# Minibinder mutations against ribosomal protein uL5

The target was the bacterial large ribosomal subunit protein uL5.

Target sequence: MSKLKTYYQETIVPKLKEQFGYTNIHQVPKVTKVVINRGLGEASQNAKALESSLSELAVITGQKPVVTRAKKAIAGFKIRQGMPVGAMVTLRSDKMYAFLERLINLSLPRIRDFRGISPKSFDGRGNYSLGVKEQLIFPEIEYDSIDQIRGFDISIITTANTDEEGRALLKEMGMPFRDK

Starting minibinder: SLEAFKNLIRDIRNAESFEDLQSLSMVFFGKAMTMIEKGFPGITEKELEEAHEEEKKAKLEAEKRLRAQQ

Co-folded model of the target and the binder:
């Protein structure tokens, strides 16, 4: 049971309710899911890259990932129908909070010369996206076990209606936004 | 949506650091793979191909600008 889930319920919810003047507790934004994805384009089309990606995602998240496959071909990416295009996991509820807690407190601080994450990477509807260059920032990944340095994209989906609300939510959860 | 890709390309072009550029490029690629996996909801194949080419240009321009700021 994640300390972050309890902290959200007991501290963040009242704080955001006051900050934004919500009249109903159901108006307070929350994170609904986190999607961790590794895109594997043409350059990564070998069985080892896919196998490593599935193994790494499982270790990082504690949940079995899925292979994503092209529904239709697209020539500009050199991808045919049915071809693997990545590995993905969607986290909800307790696993989501546990992952966010580890990301914020353990992984992000391990980024080389880390100066904070961009406060601008919202989609206009309060959802946040972050690219991570190296899987090694995750402490669950053993340095000697990797075949190649590969990153992930992480999408944090919220019920916020605006980027300002989404940013306030994630900031209160501990996301280390830089000021500019 | 096509607008989401255009916004990413703009942010890539205006990236303030190599770290930001790399993060944005990775997000772009991930979203592109998601569109391909889902069969292009809200964007056409041609639009995604054009966005990919624009992202490559924006990334190269941003890399040159950031390198020159050294």
């Amino acid at each position: 049971m994640s300390k972050l889930k309890t902290y959200y319920q007991e501290t963040i919810v009242p704080k955001l309710k006051e900050q934004f003047g919500y009249t109903n507790i159901h108006q307070v934004p929350k994170v609904t899911k986190v999607v961790i994805n590794r895109g594997l384009g043409e350059a990564s089309q070998n069985a080892k890259a896919l196998e490593s990606s599935l193994s790494e995602l499982a270790v990082i998240t504690g949940q079995k990932p899925v292979v994503t496959r092209a529904k239709k071909a697209i020539a500009g990416f050199k991808i045919r129908q049915g071809m693997p295009v990545g590995a993905m996991v969607t986290l909800r509820s307790d696993k989501m909070y546990a992952f966010l807690e580890r990301l914020i407190n353990l992984s992000l601080p391990r980024i080389r010369d880390f100066r904070g994450i961009s406060p601008k990477s919202f989609d206009g509807r309060g959802n946040y996206s972050l690219g991570v260059k190296e899987q090694l920032i995750f402490p669950e990944i053993e340095y000697d076990s990797i075949d190649q340095i590969r990153g992930f994209d992480i999408s944090i989906i919220t019920t916020a209606n605006t980027d300002e609300e989404g940013r306030a939510l994630l900031k209160e959860m501990g996301m280390p936004f830089r000021d500019k | 949506s096509l607008e989401a890709f255009k916004n990413l390309i703009r942010d890539i072009r205006n990236a303030e650091s190599f770290e930001d550029l790399q993060s944005l490029s990775m997000v772009f690629f991930g979203k592109a793979m998601t569109m391909i996996e889902k069969g292009f909801p809200g964007i056409t194949e041609k639009e995604l191909e054009e966005a990919h080419e624009e992202e490559k240009k924006a990334k190269l321009e941003a890399e040159k600008r950031l390198r020159a700021q050294q």

All structures and binding changes described here were predicted by computation, and none was observed experimentally.

## Step 1: K38D

Predicted binding of the target after K38D deteriorated sharply. Binder Lys38, in helix 2, had only grazed target Lys71, yet with aspartate there the complex could not be modelled reliably. So marginal a contact did not explain the loss, although aspartate's low helix propensity may have contributed. The starting design remained the running best.

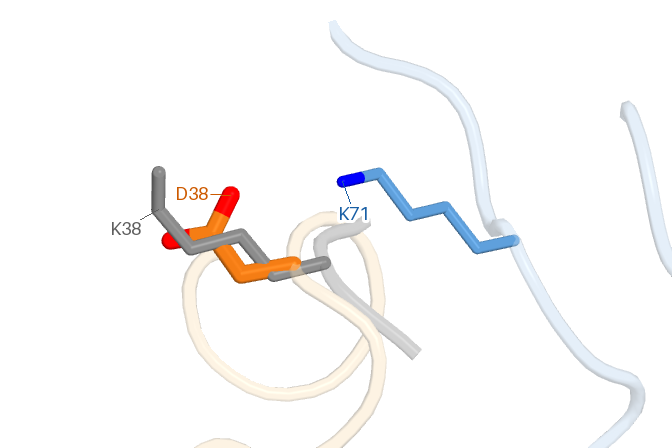
K38D beside target Lys71, with the old side chain in gray, the new one in orange and target residues in blue. The close-ups each come from a single predicted structure, whose polar contacts are dashed; only those that persist from model to model count as bonds in the text.

## Step 2: L24I/V27K/E45K

According to the prediction, the L24I/V27K/E45K variant bound worse than the running best. Binder Lys27 kept valine's packing on target Ser129 and Leu130 and added a hydrogen bond to Ser121, while binder Lys45 reached the backbone of target Ala73. However, position 24 lost its faint contact, and binder Ser23 and Met26 stopped packing on target Gly131. That lost fit may have outweighed the new hydrogen bonds.

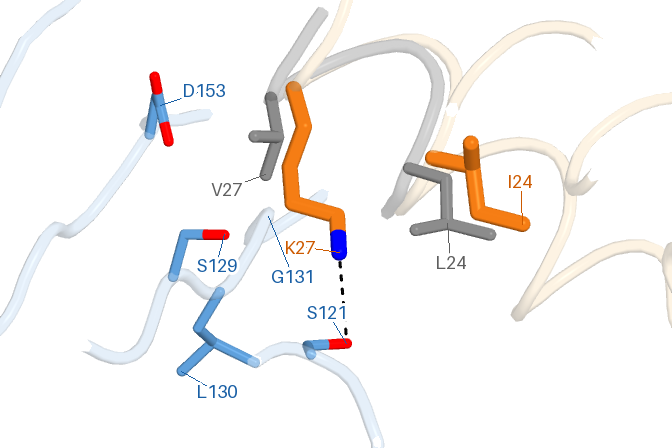
V27K and L24I with target Ser121, Ser129, Leu130, Gly131 and Asp153.

## Step 3: E16Q/D20N/M26D

In this binder, E16Q/D20N/M26D greatly reduced predicted binding and left no dependable pose. Binder Glu16 and Asp20 had formed salt bridges with target Lys120 and Arg178, which neutral amides cannot do. Binder Met26 had rested on target Gly131, Gly151, Phe152 and Asp153, so its replacement risked burying a negative charge beside another. Any of these changes could have been responsible.

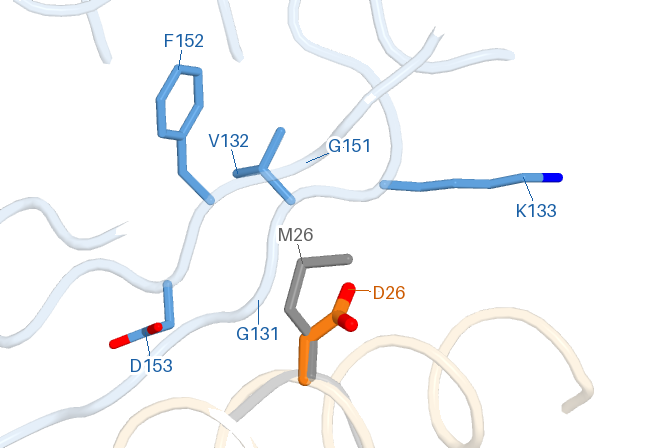
M26D overlaid on the earlier pose, with target Gly131 to Lys133 and Gly151 to Asp153.

## Step 4: F29M/K38E/L48F

Modelled binding after F29M/K38E/L48F deteriorated. Binder Met29 lost the packing that phenylalanine had made on target Gly39 and Leu40, and Glu38, like the lysine before it, merely brushed target Lys71. Binder Phe48 kept leucine's contact with target Phe77 but lost Ile74. Binder Ala32 and Met33 also left target Phe77, suggesting a disturbed hydrophobic cluster that a new backbone hydrogen bond to target Lys72 could not offset.

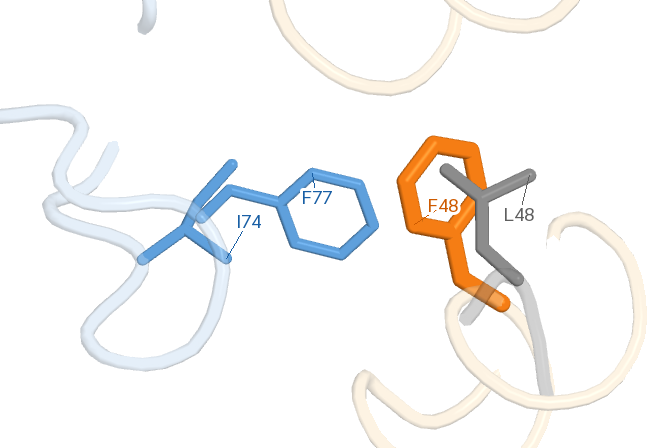
L48F with target Ile74 and Phe77.

## Step 5: Q22L/M26L/I36T

The Q22L/M26L/I36T variant was predicted to bind far worse than the running best, and its placement was uncertain. Binder Gln22 had lain against target Lys133, and Met26 against the strands around target Gly131. Binder Ile36 had packed among target Ala70, Ile74, Phe77 and Ile79. The smaller, polar threonine plausibly suited that oily pocket poorly, but its effect was not isolated.

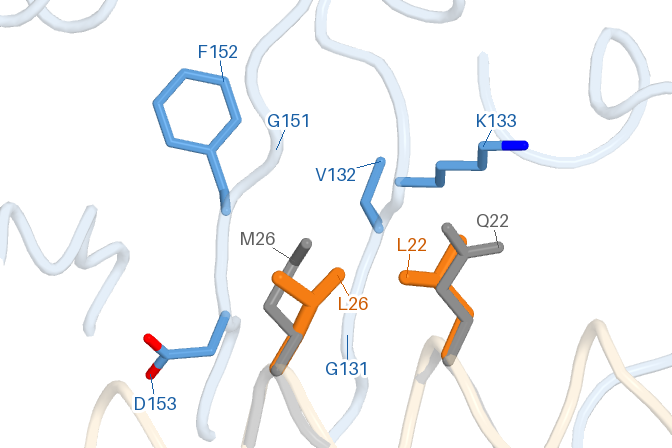
M26L and Q22L overlaid on the earlier pose, with target Gly131 to Lys133 and Gly151 to Asp153.

## Step 6: E49Q

E49Q strongly reduced this binder's computed binding. Glu49, in binder helix 3, had packed on target Ile74 and Gly76 and hydrogen-bonded to the backbone of Ala75 and Gly76. Glutamine retained only the Ile74 contact. Because the two side chains are almost the same size, the carboxylate probably mattered, as it is a stronger acceptor for backbone NH groups than a neutral amide.

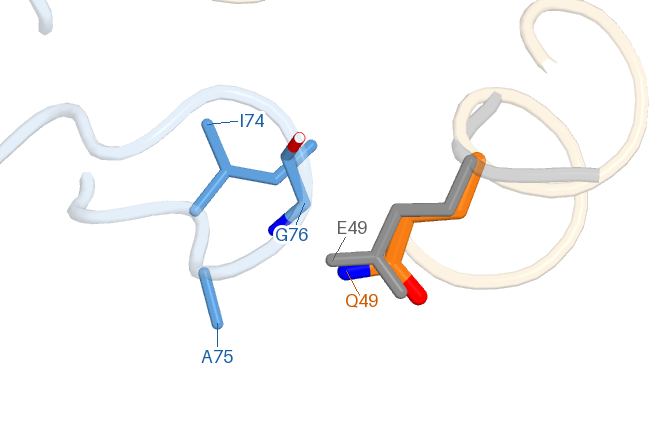
E49Q with target Ile74, Ala75 and Gly76.

## Step 7: E16R

Binding after E16R deteriorated in the prediction. The salt bridge from this binder loop to target Lys120 disappeared, and arginine found no lasting partner. Binder Glu37 also lost its packing on target Arg69. A positive charge was probably unwelcome near the target's basic Lys120 and Arg178.

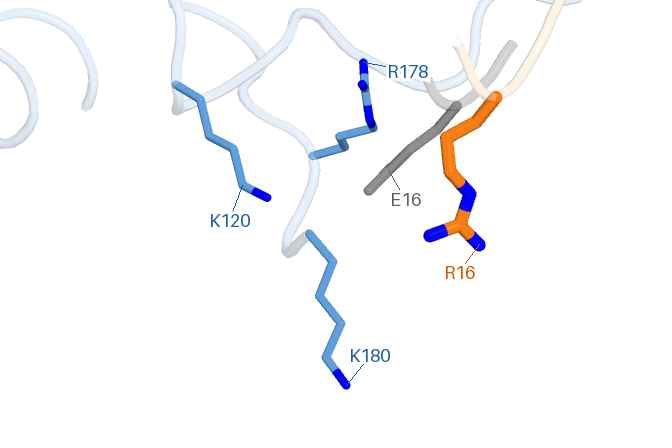
E16R with target Lys120, Arg178 and Lys180.

## Step 8: E19T/E37P/G39V

According to the prediction, the E19T/E37P/G39V variant bound much worse than the running best, with no reliable pose. Binder Glu19 and Gly39 had made only glancing contacts, whereas Glu37 had packed on target Thr68 and Arg69. Proline may have distorted helix 2, and valine may have strained the following loop, where glycine allowed unusual backbone angles.

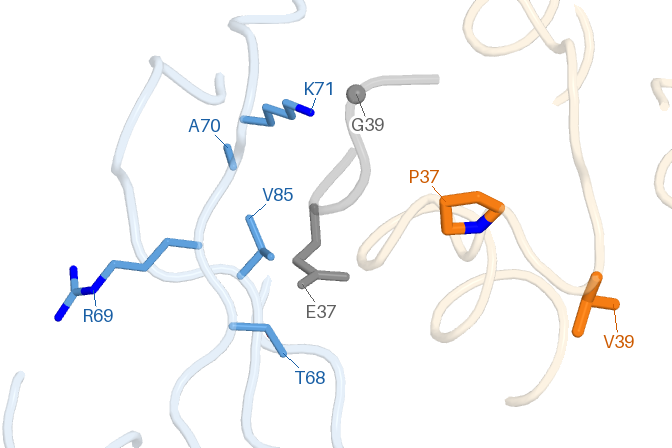
E37P and G39V overlaid on the earlier pose, with target Thr68 to Lys71 and Val85.

## Step 9: E16L/A32V/L48I

In this binder, E16L/A32V/L48I cut predicted binding severely, and no convincing complex emerged. Leucine at binder position 16 could not form the salt bridge to target Lys120. Binder Ala32 and Leu48 had both packed on target Phe77, and their beta-branched replacements, bulkier near the backbone, may have fitted poorly around its ring.

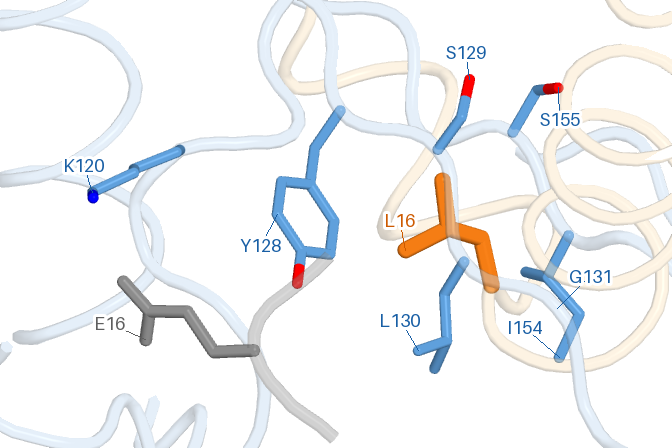
E16L overlaid on the earlier pose, with target Lys120, Tyr128 to Gly131, Ile154 and Ser155.

## Step 10: G30H

Predicted binding after G30H deteriorated drastically, leaving the binder without a trustworthy placement. Gly30, in binder helix 2, had lightly touched target Asn37 and Asp153. The likeliest explanation was crowding: glycine let the helix approach the target's strands closely, and there was little room for an imidazole ring.

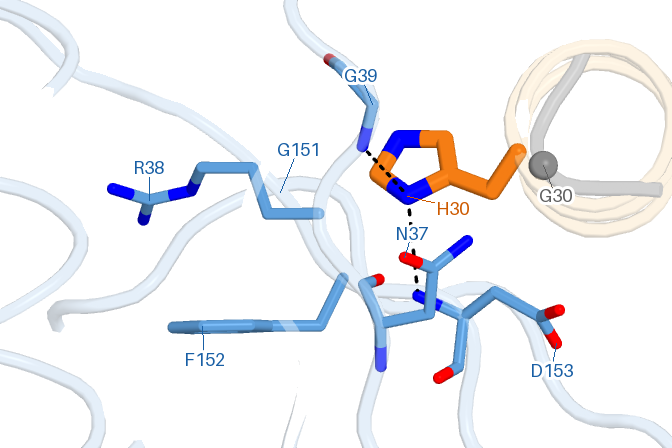
G30H with target Asn37 to Gly39 and Gly151 to Asp153.

## Step 11: N7R

According to the prediction, the N7R variant bound better than the running best. Asn7, in binder helix 1, had had no persistent contact. Arginine packed on target Asp123, hydrogen-bonded to the backbone of Phe122 and Asp123, and formed a salt bridge with Asp163. Its reach and positive charge apparently suited this acidic patch, outweighing the loss of binder Glu49's hydrogen bond to target Ala75. N7R was carried forward as the new running best.

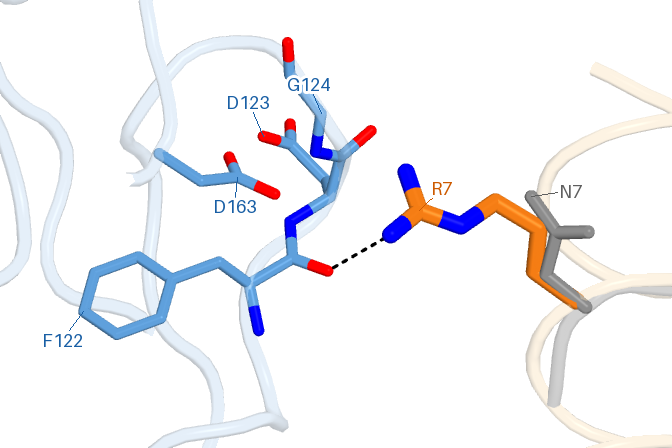
N7R with target Phe122, Asp123, Gly124 and Asp163.

## Step 12: D11E/S23M/F40G

D11E/S23M/F40G reduced modelled binding, and the binder adopted a different pose. Binder Ser23 had hydrogen-bonded to the backbone of target Gly131, whereas Met23 lay on Ala70 and Ile74. Binder position 11 now skimmed target Lys72 instead of Lys120, and Gly40 lost phenylalanine's packing on target Lys72 and Ile74. Removing both a small hydrogen-bonding group and an aromatic ring may have undermined the original arrangement.

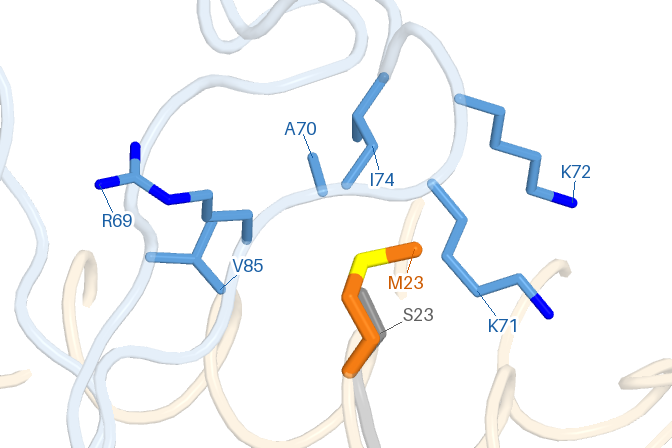
S23M with the old binder overlaid on the new pose, showing target Arg69 to Lys72, Ile74 and Val85.

## Step 13: I36E

Computed binding after I36E deteriorated steeply, and no credible pose remained. Binder Ile36 had filled the pocket of target Ala70, Ile74, Phe77 and Ile79 while making a backbone-to-backbone hydrogen bond with Lys71. Burying a carboxylate among these nonpolar residues was probably too costly, a reading consistent with the threonine-containing variant of step 5.

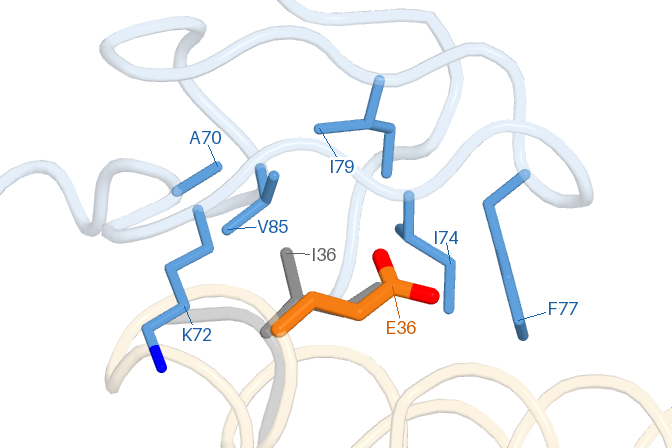
I36E overlaid on the earlier pose, with target Ala70, Lys72, Ile74, Phe77, Ile79 and Val85.

## Step 14: Q22W/F29Y/E49A

The Q22W/F29Y/E49A variant was expected to bind far worse than the running best. Binder Trp22 still packed on target Lys133, and Tyr29 kept target Gly39 while adding a hydrogen bond to the Gly41 backbone. Binder Ala49, however, lost glutamate's hold on target Ile74 and Gly76. Binder Ala32 and Met33 also left target Phe77, and Met26 left target Val132. Step 6 made the missing carboxylate a leading suspect.

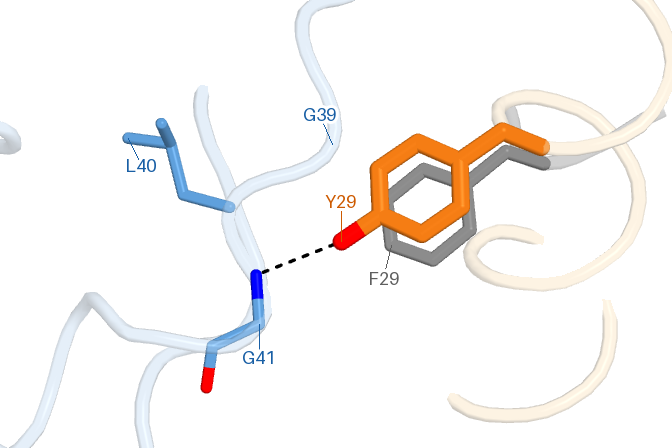
F29Y with target Gly39, Leu40 and Gly41.

## Step 15: S23L/A32P/E37M

In this binder, S23L/A32P/E37M greatly weakened predicted binding, with no well-defined pose. Leucine removed the hydroxyl of binder Ser23, beside target Gly131, and methionine replaced the glutamate lying on target Thr68 and Arg69. Proline at binder position 32 may have kinked helix 2 just where it met target Phe77, though the three effects could not be separated.

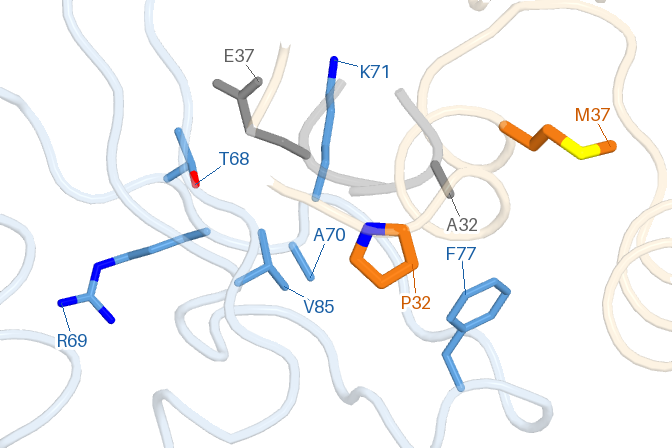
E37M and A32P overlaid on the earlier pose, with target Thr68 to Lys71, Phe77 and Val85.

## Step 16: R7H

Predicted binding after R7H deteriorated. Binder His7 kept none of arginine's contacts with target Phe122, Asp123 and Asp163, although binder Phe29 regained packing on target Leu40. Like the original asparagine, histidine is shorter than arginine and largely uncharged, which supported the inference that this position benefited from length and positive charge.

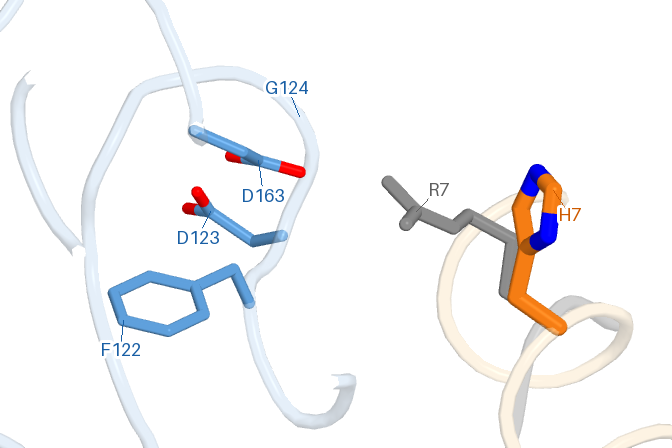
R7H with target Phe122, Asp123, Gly124 and Asp163.

## Step 17: E16D/D20E/M26I

According to the prediction, the E16D/D20E/M26I variant bound better than the running best. Binder Asp16 switched the salt bridge from target Lys120 to Arg178, while Glu20 kept its own bridge to Arg178 and added a hydrogen bond to Ser118. Binder Ile26 retained target Gly131 and Lys133, exchanging Val132, Gly151 and Phe152 for Asp153. Binder Lys31 gained a hydrogen bond to target Ser129. Keeping both charges while changing their reach may have improved the fit, but no mutation could be credited alone. All three were carried forward.

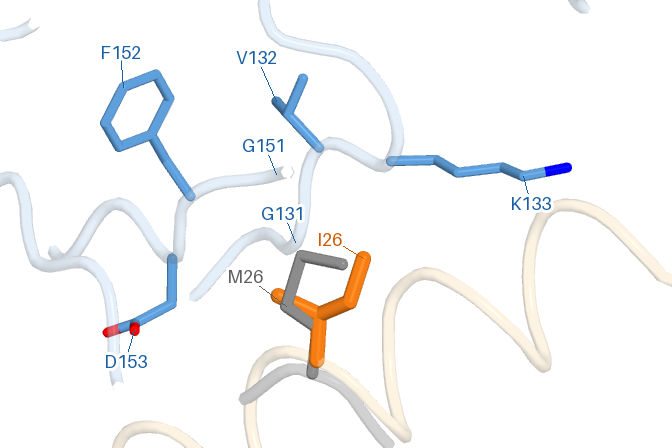
M26I with target Gly131 to Lys133 and Gly151 to Asp153.

## The overall best design

The best design carried N7R/E16D/D20E/M26I and was predicted to bind far better than the start, through a confidently modelled interface.

Final sequence: SLEAFKRLIRDIRNADSFEELQSLSIVFFGKAMTMIEKGFPGITEKELEEAHEEEKKAKLEAEKRLRAQQ

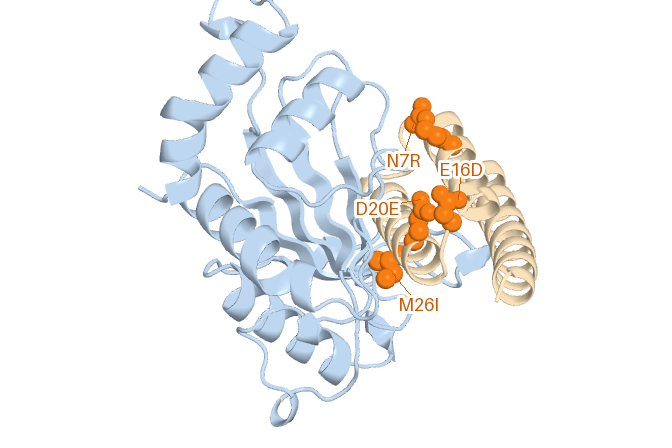
The final complex, with the target in pale blue, the binder in pale orange and side chains that differ from the start as orange spheres.

## What the predictions favored

The predictions favored a nonpolar cluster around target Ile74 and Phe77, built from binder Ala32, Met33, Ile36, Phe40 and Leu48, with Glu49 bonding to the adjacent target backbone. Single mutations gave the clearest support for a hydrophobic side chain at binder position 36, a carboxylate at 49, minimal bulk at 30 and arginine at 7, although Arg7 retained only its packing on target Asp123 in the final model.

Largely on the evidence of combined mutations, they also favored acidic binder residues at 16 and 20 facing target Arg178, and a small polar residue at 23 and isoleucine at 26 against target Gly131. They argued against positive charge at binder position 16, buried charge at 36, aspartate at 38 and, less directly, proline in helix 2. New hydrogen bonds did not rescue variants that lost established packing.